Engineer: The target is the Transposase Tc5 C-terminal domain-containing protein from Caenorhabditis briggsae.

Target sequence: MLILDNKMLEAYELFMDGTLGPKAFMVLSEPTGHFPPTRPIPNCPNLEVRAGKSHIMTKDMMCDWLKSCVFIPSVPKKLFMLIDSWPSFKDHQTIENCVPRGYDVTIRNVPPNTTGLIQPLDAHWNGPWKNFLKKFTAYALIFYPDYIIAQRNNEIWMISLVYHQFSAREFQPFLKYSWKKTGYSDFYSPFLTPSEYCFGKVDHEDCYSPNCPNLAFIKCSRCKEFICFEHFIIKDKHLCTSV

Starting minibinder: NDDEEEIRKALEKFAKILDFSFDPFFEKFMKLFEKIKKENSGENLSIKEILRKAFFEFFADDDAFSVFEPR

Modelled complex:
Amino acid sequence: MLILDNKMLEAYELFMDGTLGPKAFMVLSEPTGHFPPTRPIPNCPNLEVRAGKSHIMTKDMMCDWLKSCVFIPSVPKKLFMLIDSWPSFKDHQTIENCVPRGYDVTIRNVPPNTTGLIQPLDAHWNGPWKNFLKKFTAYALIFYPDYIIAQRNNEIWMISLVYHQFSAREFQPFLKYSWKKTGYSDFYSPFLTPSEYCFGKVDHEDCYSPNCPNLAFIKCSRCKEFICFEHFIIKDKHLCTSV
Amino acid sequence: NDDEEEIRKALEKFAKILDFSFDPFFEKFMKLFEKIKKENSGENLSIKEILRKAFFEFFADDDAFSVFEPR
Repeated sequence: MLILDNKMLEAYELFMDGTLGPKAFMVLSEPTGHFPPTRPIPNCPNLEVRAGKSHIMTKDMMCDWLKSCVFIPSVPKKLFMLIDSWPSFKDHQTIENCVPRGYDVTIRNVPPNTTGLIQPLDAHWNGPWKNFLKKFTAYALIFYPDYIIAQRNNEIWMISLVYHQFSAREFQPFLKYSWKKTGYSDFYSPFLTPSEYCFGKVDHEDCYSPNCPNLAFIKCSRCKEFICFEHFIIKDKHLCTSV
Repeated sequence: NDDEEEIRKALEKFAKILDFSFDPFFEKFMKLFEKIKKENSGENLSIKEILRKAFFEFFADDDAFSVFEPR
């Protein structure tokens, strides 16, 4: 079940300085609420992956998200958090109980039915994110049909690799614009979307891997190399350390 | 032919995943594919190379999918 709108919950941290949190939080729907031990999930360094029975953020999942992705050592101890009016997110007492000692957190909920106007993620992130995943999926289905992109672990790796690309320093102006578009900032600098950058001028380029005969699938937004689909996700997982 | 049928199968899977109207999507993509094939007839390009050119041209537009989504 690929990019497909049901039974998957994702949570992201988007900062006003144009950076993303180091880990995205991902909940997959499993009938038992657990991953089978015989089919373990991959250990992706930039994802926290969980199983749940539904696509709804439970209070326990919210607390898990806060502790694993939000309140980590690299995050400032004094925070202003702008969050959706999802039912679990309205319980500020439960949120406060999940906040580790030493954090000073102010929480504001976005009013219902206004998220497309004043929620930075809805206004500017979700569209480009979903479009990038659609292009990734189309490429896999057309050129690598034996690679089952919709298989659970392949989908998890796709999310990890795409999040790594969106987190590049190259996209800080793109991410900052989400706050300007929704009225929280006056900052503007010209930008390319991740799809425009990563797929814009790729069709004539060779894979950077030594002795690889393949043409490129993507320009890495971090290391700036042209990489084929095999070296991006099949043979390797392109999680380079460049910024 | 056999190449067109393989392209059709791949695009049908993609359209089903995204709940697209398949026939107009396939028709538009194949028009672009045939245009590129014709424009490059003197270069002896493989079907894969033509398909790759069509892919990157067709999917360069961030709005490429909106026309085919259900109403």

Analyst: Every structure and binding outcome discussed here is computed, not measured.

Engineer: The first step is R71K in the binder. What happens?

Analyst: Predicted affinity is essentially unchanged. Neither arginine nor lysine makes lasting contact with the target from the end of the chain. The starting design remains the current lead.

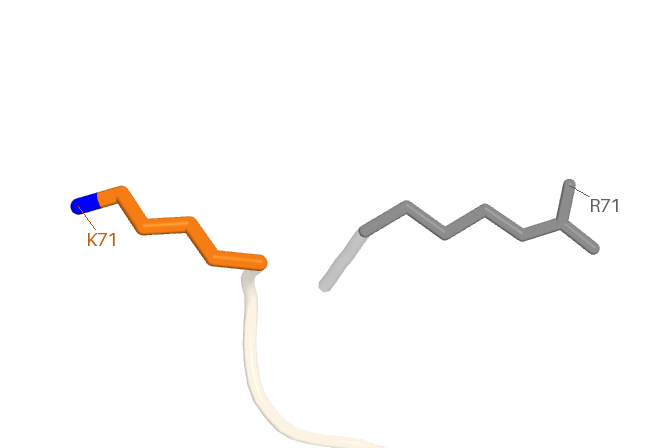
R71K, with no target residue close enough to draw; close-ups show the old side chain in gray, the new in orange and target residues in blue. Each close-up shows one of several predicted models, with close polar atoms joined by dashes; only those that persist from model to model count as bonds in the text.

Engineer: What about E69A?

Analyst: It is expected to reduce affinity. The binder's loop residue E69 forms a salt bridge with target K134, which alanine cannot do. New polar contacts elsewhere, including binder K53 with target D203 and H204, apparently fail to compensate. E69 stays.

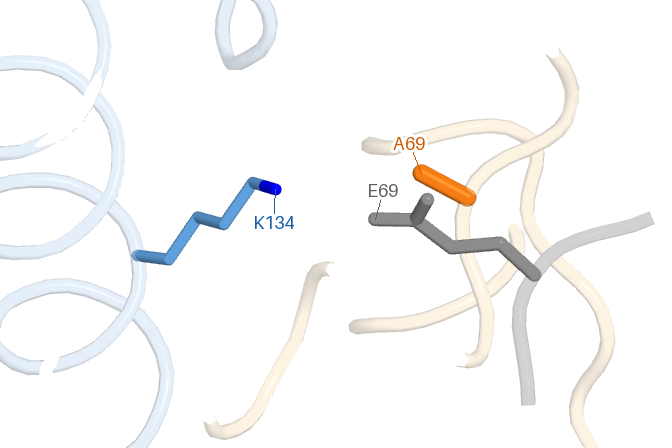
E69A beside target K134.

Engineer: And A10I together with F55Y?

Analyst: The pair is expected to enhance affinity and becomes the current lead. In helix 1, isoleucine offers target I142 more hydrophobic surface than alanine did. In helix 3, Y55 keeps the contacts with target A138, Y139 and F143, loses the one with I142, and hydrogen-bonds to the backbone of target K135, where phenylalanine only made packing contact. Either substitution could be responsible.

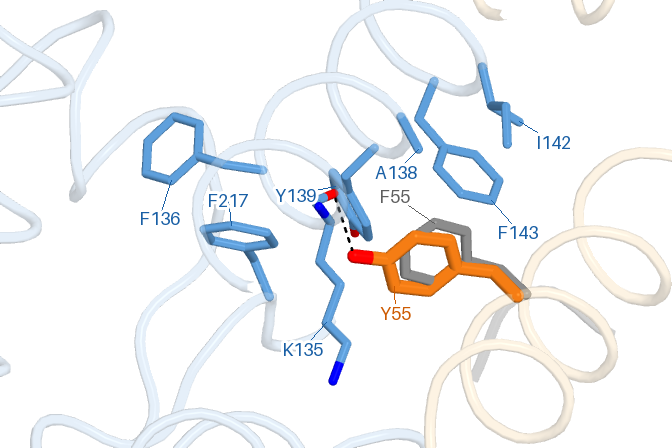
F55Y among target K135, A138, Y139, I142 and F143.

Engineer: How does L51Y fare?

Analyst: A large reduction in affinity is expected, so L51 stays. Both side chains rest against target I142 and F143 from helix 3, and the contacts alone don't explain the drop. Perhaps the bulkier, more polar tyrosine fits this hydrophobic patch poorly.

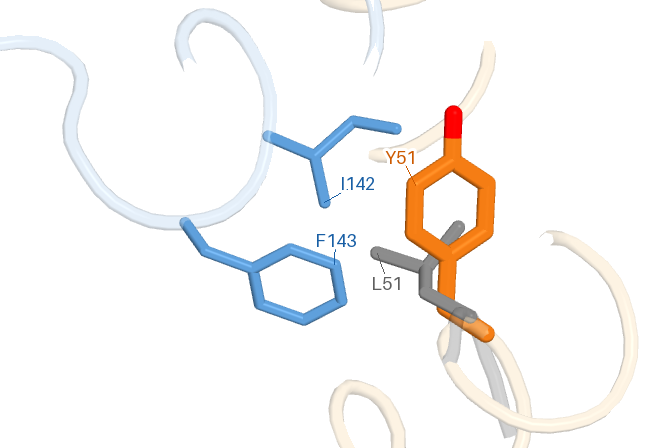
L51Y beside target I142 and F143.

Engineer: Suppose L11M and D62F go in together.

Analyst: They are expected to reduce affinity sharply, and neither is kept. M11 meets target I142 as leucine did. In the loop, D62 hydrogen-bonds to target N131, T193 and S195, whereas F62 simply lies against N131, K134 and K135. Binder F65 and E69 also lose their contacts with K134. The loop's rearrangement may be costly, but the two substitutions cannot be separated.

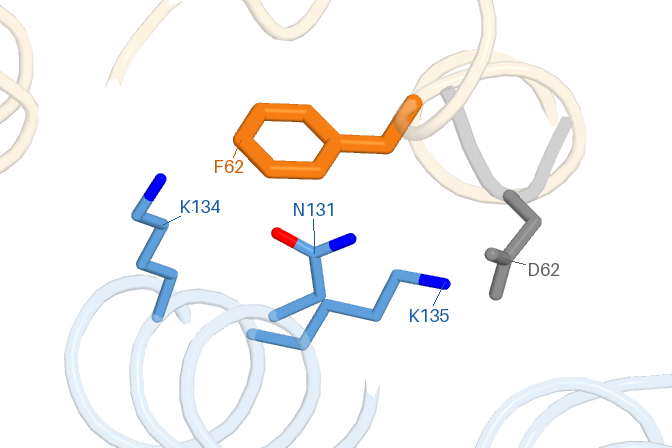
D62F near target N131, K134 and K135, with the old binder laid onto the new pose.

Engineer: What does F14V do?

Analyst: It is expected to enhance affinity greatly, and joins the current lead. From helix 1, phenylalanine touches target T137, A138 and L141. Valine meets L141 and I142 instead, while binder L18 gains contact with T137. The smaller hydrophobic side chain may let the helix settle more snugly against the target.

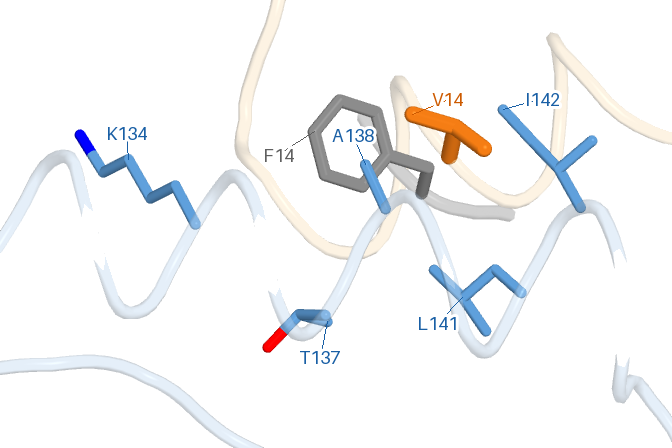
F14V with target K134, T137, A138, L141 and I142.

Engineer: Next is F65L.

Analyst: Little change in affinity is expected, and F65 stays. Its ring in helix 4 rests against target N131, K134 and K135, while leucine only grazes N131 and K135. Binder D62 also shifts from target T193 toward N131. The ring's contacts appear dispensable.

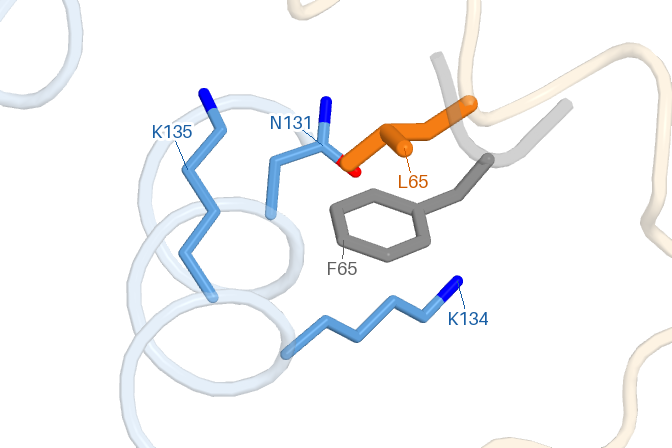
F65L near target N131, K134 and K135.

Engineer: And the neighbouring S66D?

Analyst: Predicted affinity holds steady, as does the current lead. Neither residue engages the target consistently from this part of helix 4, so the added charge has no evident partner.

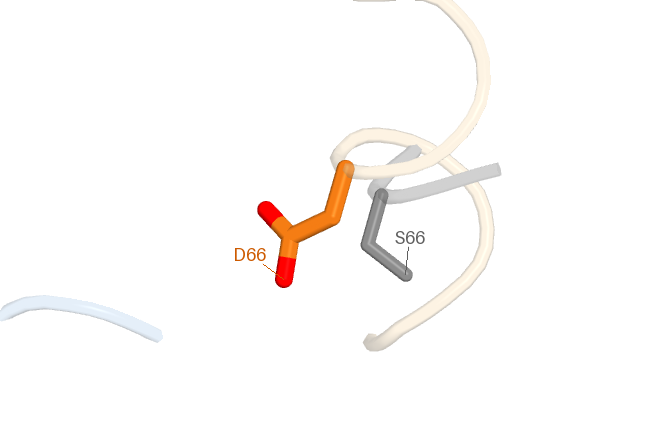
S66D, with no target residue close enough to draw.

Engineer: What comes of F56L?

Analyst: It is expected to leave affinity about the same, and is not adopted. F56 in helix 3 reaches target Y139, V202, D203 and F217, but leucine retains only D203. Binder R52 also loses its hydrogen bond to Y139. The contacts don't explain why these losses cost so little.

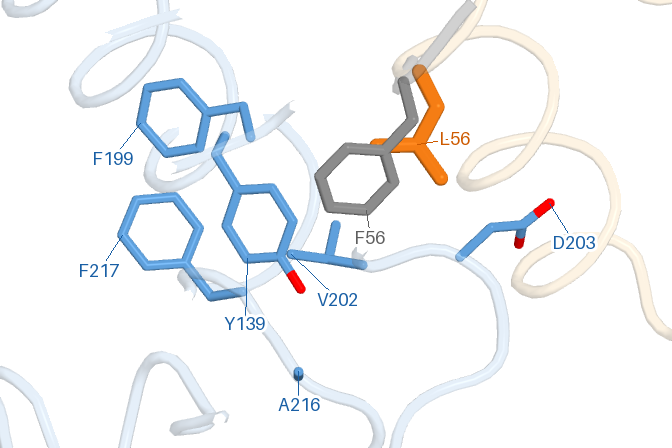
F56L among target Y139, V202, D203 and F217.

Engineer: How about D62Y?

Analyst: No real shift in affinity is expected, so D62 stays. Tyrosine touches and hydrogen-bonds to target N131, giving up aspartate's salt bridge with K135 and hydrogen bonds to T193 and S195. That cautions against blaming the L11M and D62F result simply on losing aspartate or adding a ring.

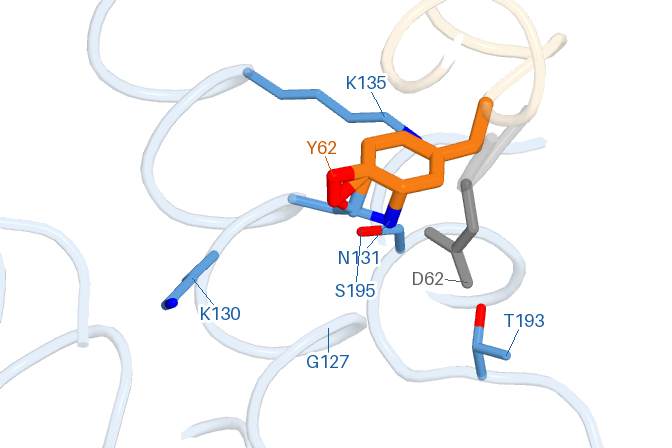
D62Y near target N131, K135, T193 and S195.

Engineer: Does K53R matter?

Analyst: Hardly, in terms of predicted affinity, and it is not kept. Both side chains just brush target H204 from helix 3. Neighbouring binder R52 loses hydrogen bonds to target Y139, V202 and A216, suggesting that these are not all essential.

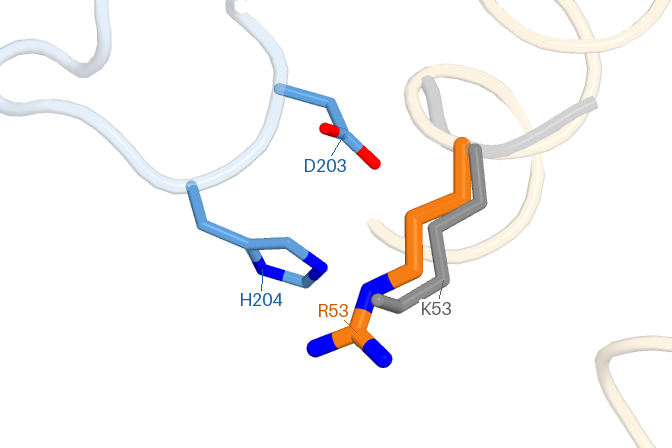
K53R near target D203 and H204.

Engineer: What about L18N with K53L?

Analyst: Together they are expected to reduce affinity, so the current lead stands. In helix 1, L18 lies against target K134 and T137, while the more polar asparagine keeps only K134. L53 merely skims target D203 and H204. Elsewhere, binder K13 loses target L141 and V14 gains A138. Poorer packing along helix 1 is plausible, though removing a positive charge near D203 could also contribute.

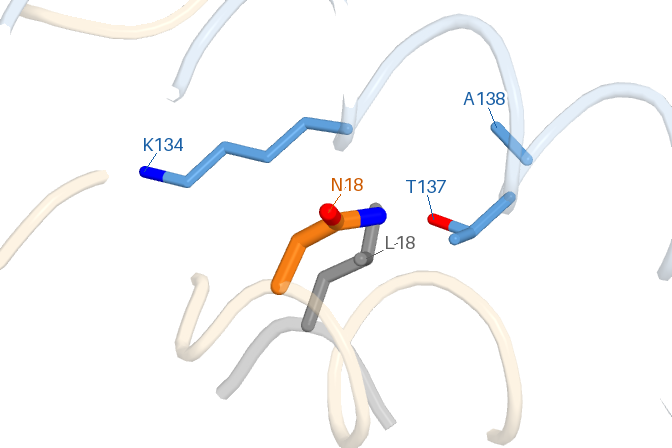
L18N beside target K134, T137 and A138.

Engineer: And I10V?

Analyst: Affinity is predicted to be much the same, and I10 stays. Valine still reaches target I142, so isoleucine's extra carbon seems unnecessary.

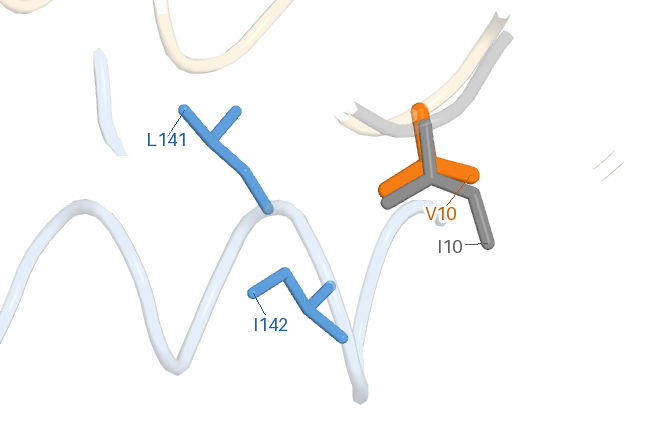
I10V beside target L141 and I142.

Engineer: Now take L18Q with R52E.

Analyst: A steep fall in affinity is expected, and neither is carried forward. Q18 hydrogen-bonds to target T137 and the K134 backbone, where leucine made nonpolar contact. In helix 3, E52 keeps target Y139 and F143 but loses arginine's contacts with D203 and L215, and its hydrogen bonds to the backbone of V202, D203 and A216. Glutamate cannot donate those bonds and brings negative charge toward D203. That is a likely cause, although L18Q may share the blame.

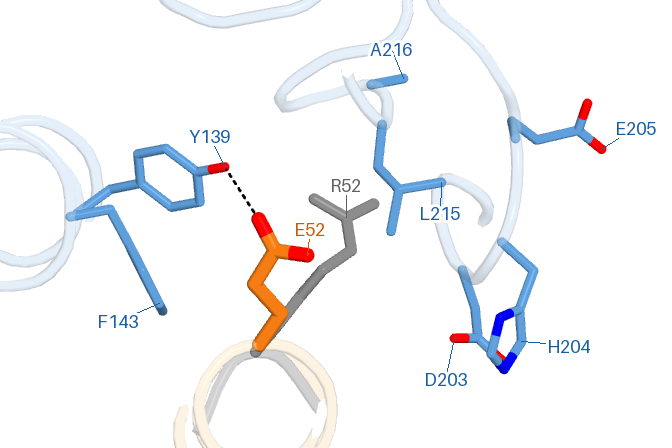
R52E with target Y139, F143, D203, L215 and A216.

Engineer: What about D19G with F65L?

Analyst: The combination is expected to be roughly neutral for affinity, and is not adopted. Loop position 19 has no persistent target contact as aspartate or glycine. L65 loses the ring's contacts with target K134 and K135 and only brushes N131, echoing the tolerance of F65L alone.

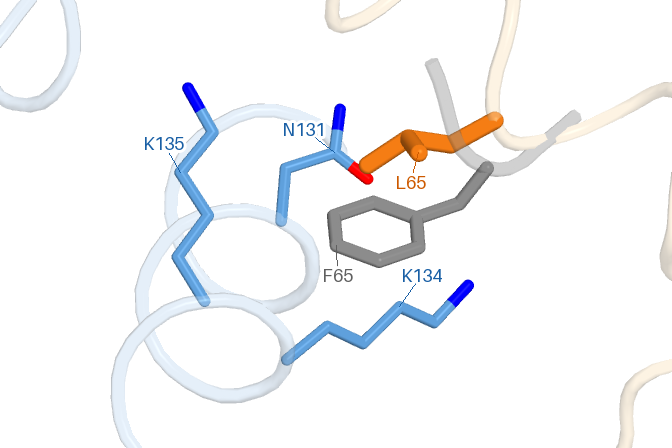
F65L near target N131, K134 and K135.

Engineer: Which design comes out best overall?

Analyst: The one carrying A10I, F14V and F55Y. It is expected to enhance affinity greatly over the start, and its interface is predicted with confidence.

Final sequence: NDDEEEIRKILEKVAKILDFSFDPFFEKFMKLFEKIKKENSGENLSIKEILRKAYFEFFADDDAFSVFEPR

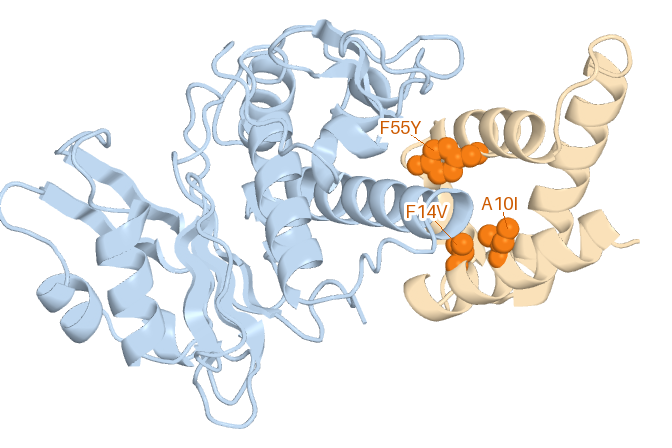
The final complex, with the target pale blue, the binder pale orange and side chains that differ from the start as orange spheres.

Engineer: So what does this target want from a binder?

Analyst: The predictions favor well-fitted hydrophobic side chains against the target helix bearing A138, L141, I142 and F143. On the binder, that means valine over phenylalanine at 14, the clearest single gain, leucine over tyrosine at 51, and isoleucine or valine at 10. Y55 and F59 contact the same helix and hydrogen-bond to target K135, though Y55's benefit is never isolated and F59 is never varied.

Around that core, they favor an acidic side chain at binder 69 for target K134. They also support keeping leucine at 18 and arginine at 52, which reaches the target loops around D203 and A216, although the evidence for both comes from paired substitutions. Binder positions 56, 62 and 65 touch the target but tolerate some replacements, while the changes at 19, 66 and 71 make little difference.

The things to avoid are aromatic bulk at 14 or 51, loss of the charge at 69, L11M combined with D62F and, more tentatively, a polar residue at 18 or a negative charge at 52.